Student: The target is a DNA repair protein from Pseudomonadota: MNNVIEINGEKAVIAFDPEIQMLRGEFVGLNGGADFYAESVHALIEEGSKSLTVYLEMCREKGIEPRRKFSGRFNVRLDPDDHAAAVIAAAAAGKSLNEWIVRAIREAAE

The starting binder is this nanobody, numbered sequentially along the chain: QVQLQESGGGLVQTGGSLRLSCKASGRTFSDYYVAWSRQAPGKQREFVASISDINGDTYYSGSVKGRFTVSRDNAKETVYLQMNDLKPEDSAVYYCAALERVVSGGRYGYKRYWGRGTQVTVSS

Computed backbone of the complex, before any changes:
């Protein structure tokens, strides 16, 4: 199950903390931030909005880029068998390995 | 940094009562969400009761509802867990947890703290 919500245009992953019976949220895609907690979904969105506002103001004041940047390039280490399987699957589909992997990532992240 | 101290644990017979206390070391405690949790040997830590930092509402797990009461004494900066009609299955290490609302360094959020725990043993 995908526990992602959007607060003021920014995505946050949420989880239930059963040990203290609270909802916990954390922004993804930012260069910083803190956990935020609340007893309800409505309150969690409010706490996250406050957290985001304070973070963005700090970034503006200090000249810091608030959002993580993604180059679209990264290295991955694969089991040799999985590597071979990906090469074969890409060839069978008439795609380069890169093209095939891009599609696989897109489909998995949906 | 907040340090939590539980006290009031001990050995008690079935049907008895204990009152646990949770304090934050040298700090105002009235603005904290506080939860009590417990862990028996070989089991996962489980929620027992909580008191809201916003409106003082209290919540209880089904296993303790009607027997346990959580409360806050702002004058003493203490949160209590009154445990009545204790049963052998209530034997556990009891922990308090607190969520401190933090506004500093361009951040707004919460920090979570746990105490070291206090042993409650209920004999037959």
């Amino acid at each position: 199950m995908n526990n992602v919500i959007e607060i003021n245009g920014e995505k946050a992953v949420i989880a239930f903390d059963p040990e203290i019976q609270m909802l916990r949220g954390e922004f993804v895609g930012l260069n910083g931030g803190a956990d935020f907690y609340a007893e309800s979904v409505h309150a969690l969105i409010e706490e996250g909005s406050k957290s985001l506002t304070v973070y963005l103001e700090m970034c503006r004041e200090k000249g810091i880029e608030p959002r993580r940047k993604f180059s679209g390039r990264f290295n991955v280490r694969l089991d040799p068998d999985d590597h071979a399987a990906a090469v074969i699957a890409a060839a069978a589909a008439g795609k380069s390995l890169n093209e095939w992997i891009v599609r696989a990532i897109r489909e998995a992240a949906e | 940094q907040v340090q939590l101290q539980e006290s009031g644990g001990g050995l008690v017979q079935t049907g008895g009562s204990l009152r646990l206390s949770c304090k934050a070391s040298g700090r105002t405690f009235s603005d904290y969400y506080v939860a009590w949790s417990r862990q028996a040997p070989g089991k996962q830590r489980e929620f027992v009761a909580s008191i809201s930092d916003i409106n003082g509402d209290t919540y209880y797990s089904g296993s303790v509802k009607g027997r346990f009461t959580v409360s806050r004494d702002n004058a003493k900066e203490t949160v209590y867990l009154q445990m009545n009609d204790l049963k052998p299955e209530d034997s556990a290490v009891y922990y308090c947890a607190a969520l401190e609302r933090v506004v500093s360094g361009g951040r707004y959020g919460y920090k979570r703290y746990w105490g070291r725990g206090t042993q409650v043993t209920v004999s037959s």

Tutor: All structures and binding effects here are computed estimates, which experiments would have to confirm.

Student: In the binder's CDR2, Ser52 hydrogen-bonds to the target's Glu39. Could Ser52→Lys cost the binder some grip?

Tutor: No, the predicted grip tightens. Lys52 forms a salt bridge with Glu39, and the binder's Asp53 no longer sits near that acid. Better charge matching probably explains the gain, and this mutant becomes the baseline.

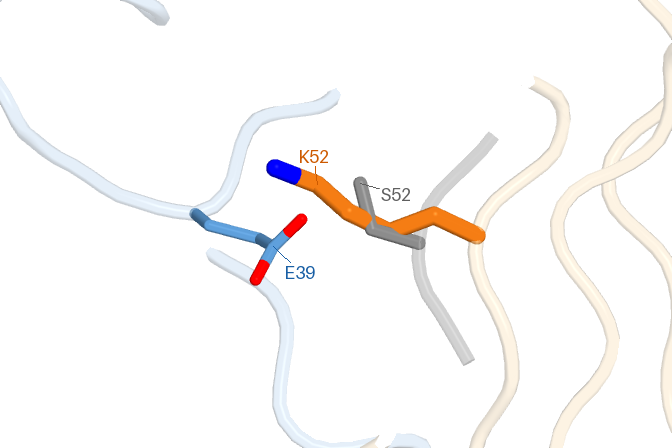
Ser52→Lys beside target Glu39, with the old side chain gray, the new one orange and target residues blue. Each close-up shows one of several predicted models, with close polar atoms joined by dashes; a bond that most other predictions lack is treated as absent in the text.

Student: In CDR3, Tyr108 lies against the target helix at Glu47, Lys50, Ser51 and Val54, hydrogen-bonding to Glu47 and Ser51. Gly109 grazes target Ala34 and Asp35. Would Tyr108→Asn with Gly109→Ser improve on the baseline?

Tutor: No, it is a large predicted setback, with no reliable binding pose. Lost ring packing or reduced loop flexibility could be responsible, but the pair cannot tell us which.

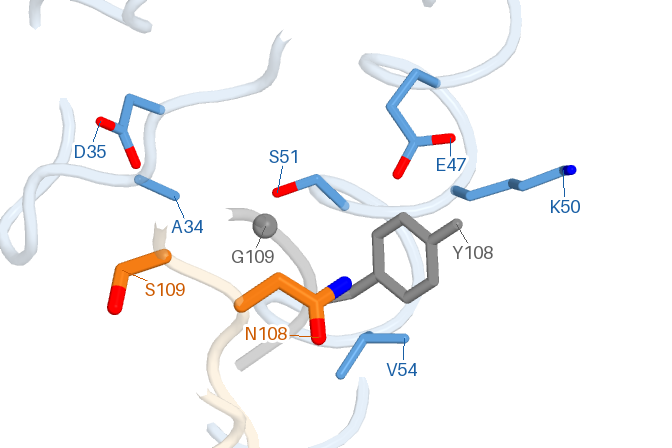
Tyr108→Asn and Gly109→Ser near target Ala34, Asp35, Glu47, Lys50, Ser51 and Val54.

Student: Is changing only that lightly touching glycine, Gly109→Thr, beneficial, detrimental or neutral?

Tutor: Detrimental, by prediction. Threonine meets target Ala34 and hydrogen-bonds to Asp35, but the binder's Tyr110 loses its backbone pairing with Asp35. A branched side chain may disturb how the loop follows this strand.

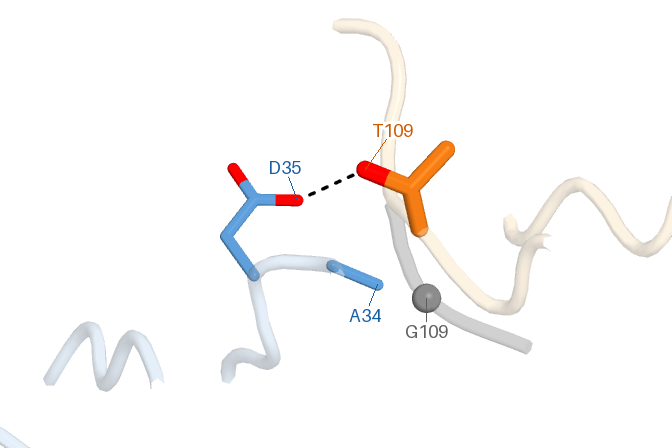
Gly109→Thr beside target Ala34 and Asp35.

Student: Tyr33 in CDR1 hydrogen-bonds to the backbone of target Ile20 and rests on Met22. What does Tyr33→Glu do to the strength of the complex?

Tutor: It is predicted to weaken it greatly, leaving no dependable pose. Glutamate probably covers Met22 poorly and adds negative charge near target Glu39.

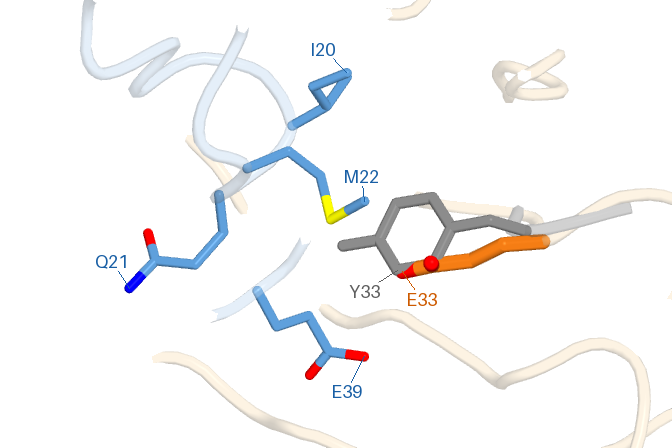
Tyr33→Glu laid onto the earlier pose, with target Ile20, Gln21, Met22 and Glu39.

Student: Leu99 in CDR3 nestles against target Ile20, Met22 and Tyr37. How does Leu99→Ser alter recognition?

Tutor: Predicted recognition worsens sharply, and no clear pose emerges. Small, polar serine likely leaves this hydrophobic patch unfilled.

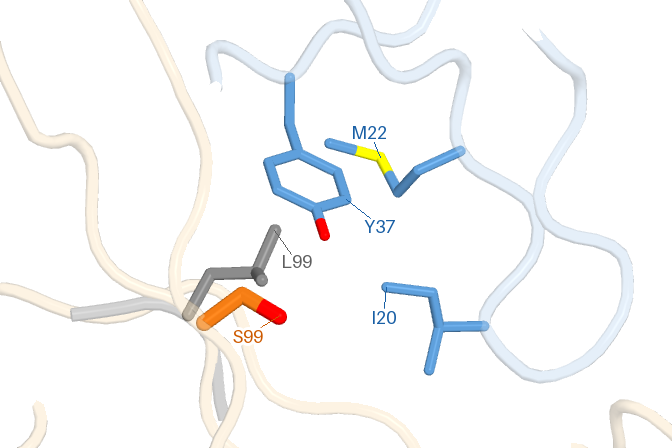
Leu99→Ser laid onto the earlier pose, with target Ile20, Met22 and Tyr37.

Student: Does Leu99→Phe, on that same patch, confer improved recognition?

Tutor: No, modelled recognition is far worse, again without a trustworthy pose. Hydrophobicity alone seems insufficient, as the flat ring may not fit where leucine does.

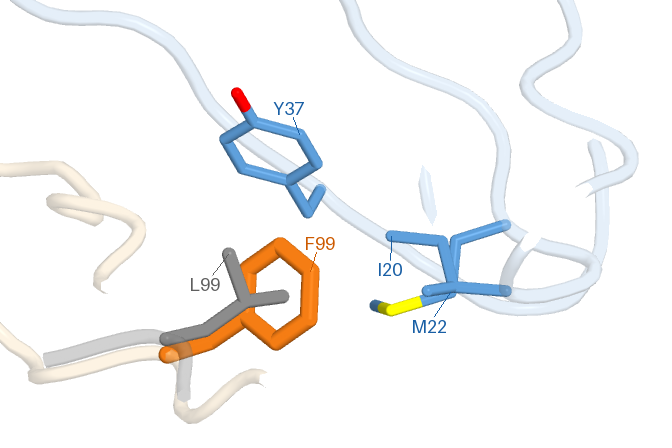
Leu99→Phe with target Ile20, Met22 and Tyr37.

Student: Back at Tyr108, on the target helix, could Tyr108→Gln loosen the grip?

Tutor: Yes, the predicted grip loosens. Gln108 keeps the backbone hydrogen bond to target Ser51 and touches Val54, but loses Glu47 and Lys50. It probably covers too little of the helix.

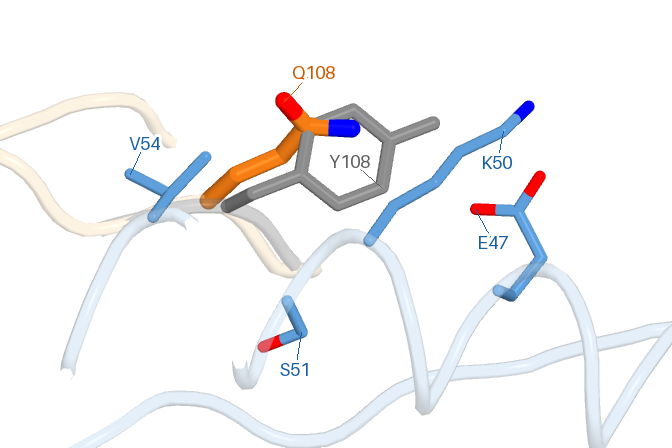
Tyr108→Gln with target Glu47, Lys50, Ser51 and Val54.

Student: Gly106 in CDR3 only brushes target Val54, Tyr55 and Met58. Would Gly106→Pro be an improvement?

Tutor: No, it is predicted to be a lateral change, so the baseline stays. Pro106 meets target Gly32, and the loop gains backbone hydrogen bonds to Gly33 and Asp35. Meanwhile, binder Tyr108 leaves Glu47 and Leu99 leaves Met22, so gains and losses may cancel.

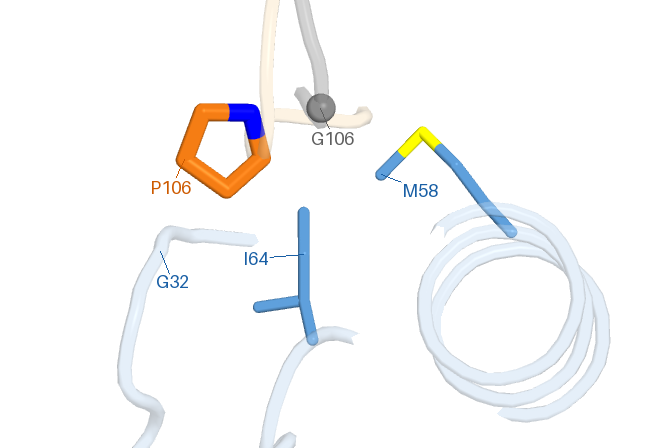
Gly106→Pro with target Gly32, Met58 and Ile64, the old binder laid onto the new pose.

Student: Ala35 in CDR1 touches target Ile20, and Gly105 in CDR3 skims Met58. Which label fits Ala35→Val with Gly105→Met: beneficial, detrimental or neutral?

Tutor: Detrimental, the predictions say. Val35 adds contact with target Met22, while Met105 finds no lasting partner. CDR3 gains backbone bonds, but binder Tyr33, Ser37 and Phe47 lose contacts at target Glu19 and Ile20. Valine may crowd that loop, though neither mutation is tested alone.

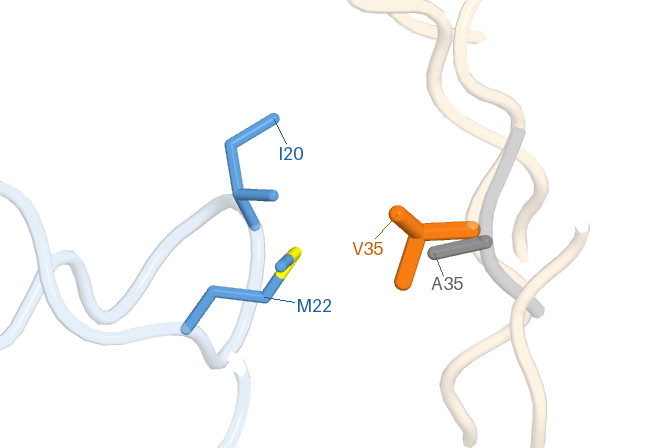
Ala35→Val with target Ile20 and Met22, the old binder laid onto the new pose.

Student: Arg112 in CDR3 forms a salt bridge with target Asp17. What does Arg112→Phe do to the complex?

Tutor: It weakens it severely in the predictions, with no convincing pose. Phenylalanine cannot pair with the acid, which suggests that positive charge matters here.

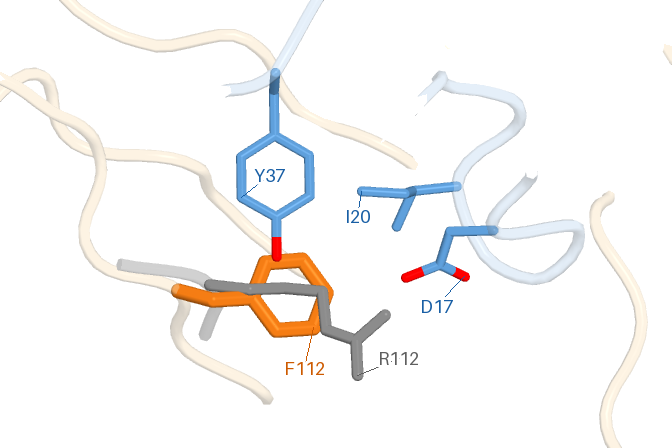
Arg112→Phe near target Asp17, Ile20 and Tyr37.

Student: How does Leu99→Trp alter recognition of the target's Ile20, Met22 and Tyr37 patch?

Tutor: Computed recognition is much worse, and the pose is uncertain. With serine, phenylalanine and tryptophan all faring badly, the site appears to need leucine's size and shape.

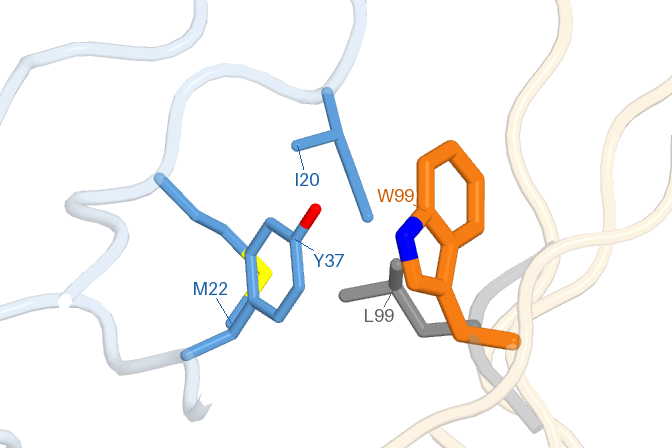
Leu99→Trp with target Ile20, Met22 and Tyr37.

Student: Does Tyr108→Leu, replacing the ring that spans target Glu47 to Val54, improve recognition?

Tutor: No, predicted recognition worsens. Leu108 holds Ser51 and Val54 but misses Glu47 and Lys50. Like glutamine, it seems to lack tyrosine's reach.

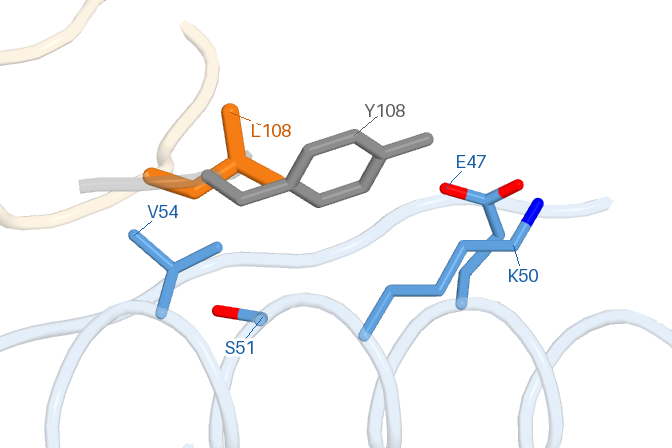
Tyr108→Leu with target Glu47, Lys50, Ser51 and Val54.

Student: Tyr110 in CDR3 pairs with the backbone of target Asp35, leans on Phe36 and Tyr37, and hydrogen-bonds to Glu47. Could Tyr110→Thr cost some grip?

Tutor: No, the modelled grip tightens, making this the baseline. Thr110 hydrogen-bonds to Asp35 through both backbone and side chain, and still touches Tyr37. The pose shifts, and binder Arg101 gains a salt bridge to Asp35 and a hydrogen bond to Ser51. Removing the ring may let it in, apparently outweighing losses that include the Lys52 bridge and Tyr108's bond to Glu47.

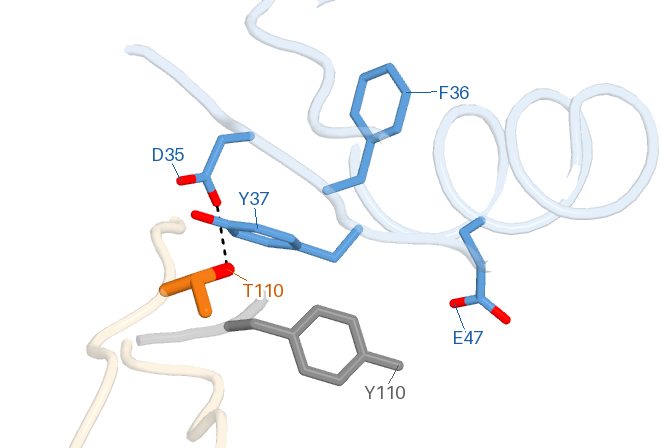
Tyr110→Thr with target Asp35, Phe36, Tyr37 and Glu47.

Student: Tyr59 in CDR2 rests on target Glu39. Arg107 in CDR3 lies over target Gly32 and Gly33 and bridges to Glu26 and Asp35, close to the like-charged Arg24. Would Tyr59→Gly with Arg107→Lys improve the binder?

Tutor: No, it is a predicted setback. Gly59 has no steady contact, and Lys107 touches only Ala34. Binder Lys52 regains its bridge, but Arg101 trades Asp35 and Ser51 for Glu47. The lost pairing around Asp35 may matter, though either mutation could be the cause.

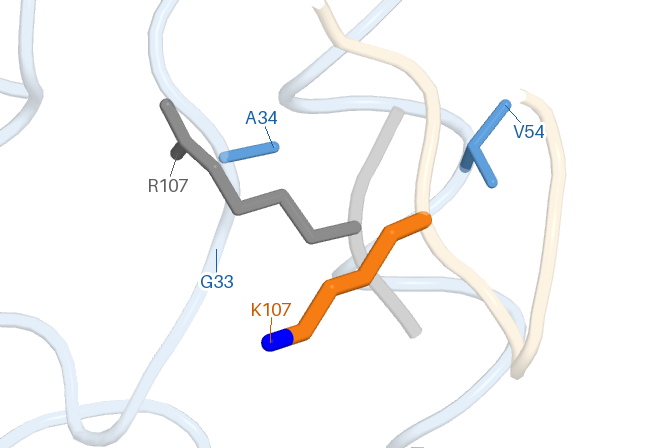
Arg107→Lys with target Gly33, Ala34 and Val54, the old binder laid onto the new pose.

Student: Gly109 now just grazes target Asp35. Is Gly109→Glu beneficial, detrimental or neutral?

Tutor: Predicted to be detrimental. Glu109 hardly touches the target, and binder Arg107 loses its bridge to Asp35, although Lys52's bridge returns. An acid beside Asp35 may be unwelcome, and since threonine also hurts, the loop may need glycine's flexibility.

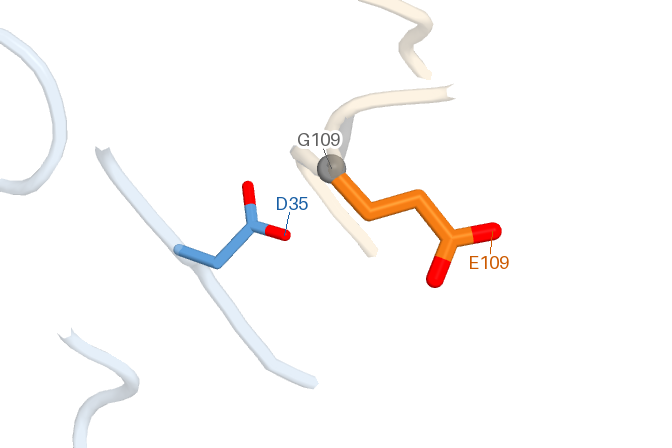
Gly109→Glu beside target Asp35.

Student: Gly106 sits loosely by target Gly32, Gly33, Tyr55 and Met58, and Arg112 still pairs with Asp17. What do Gly106→Leu and Arg112→Lys together do to the complex?

Tutor: They are predicted to strengthen it, and both enter the baseline. Leu106 tucks among target Asn31, Gly32, Met58, Cys59, Lys62 and Ile64, pairing with the Gly33 backbone. Lys112 bridges to both Asp17 and Glu19 and touches Ile20. Filling a partly hydrophobic pocket and engaging another acid are both plausible gains, and the credit cannot be divided.

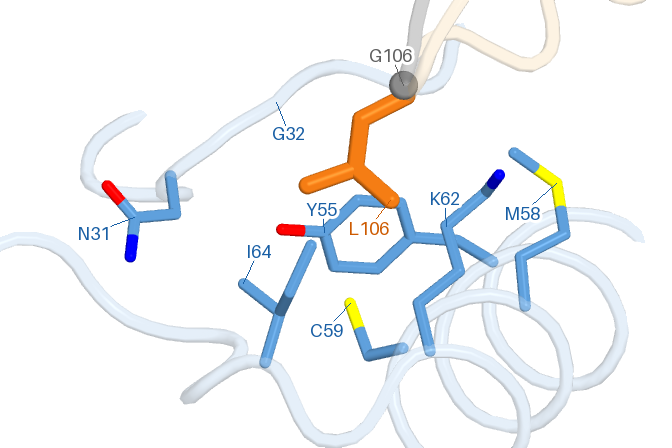
Gly106→Leu with target Asn31, Gly32, Tyr55, Met58, Cys59, Lys62 and Ile64.

Student: Asn55 in CDR2 has no steady target contact, while Thr110 holds target Asp35 and Tyr37. How does Asn55→Asp with Thr110→Tyr alter recognition?

Tutor: Predicted recognition worsens. Asp55 also stays clear of the target. Tyr110 regains Phe36 but lacks threonine's side-chain bond to Asp35, while binder Arg101 loses its salt bridge and Ser51 bond, and Leu99 leaves Met22. That fits the earlier preference for threonine, though Asp55 may contribute.

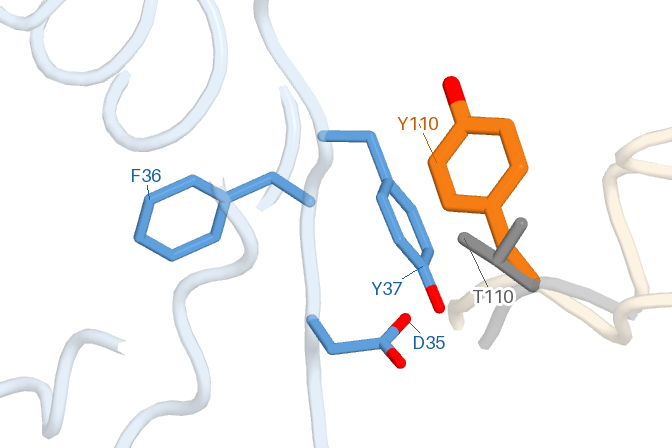
Thr110→Tyr with target Asp35, Phe36 and Tyr37.

Student: Which design comes out best overall?

Tutor: The one carrying Ser52→Lys, Gly106→Leu, Tyr110→Thr and Arg112→Lys. It is predicted to bind far better than the start, with a confidently modelled interface: QVQLQESGGGLVQTGGSLRLSCKASGRTFSDYYVAWSRQAPGKQREFVASIKDINGDTYYSGSVKGRFTVSRDNAKETVYLQMNDLKPEDSAVYYCAALERVVSGLRYGTKKYWGRGTQVTVSS

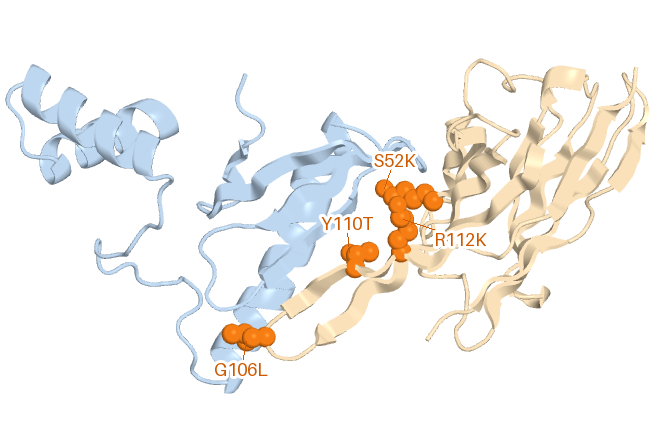
The final complex, target pale blue and binder pale orange, with side chains changed from the start as orange spheres.

Student: So what does this target want from a binder?

Tutor: The predictions favor close-fitting cover of its Ile20, Met22 and Tyr37 patch, from binder Tyr33, Leu99 and probably a small residue at 35. They favor positive side chains facing its acids: Lys52 at Glu39, Lys112 at Asp17 and Glu19, and Arg101 and Arg107 around Asp35. Along the target's Gly33 to Tyr37 strand, they favor CDR3 backbone pairing, with glycine at 109 and threonine at 110. Tyr108 suits the helix, and Leu106 appears to suit the pocket by Met58.

They argue against shrinking or enlarging Leu99, shortening Tyr108, putting an acid at 33, adding a side chain at 109, or removing the charge at 112.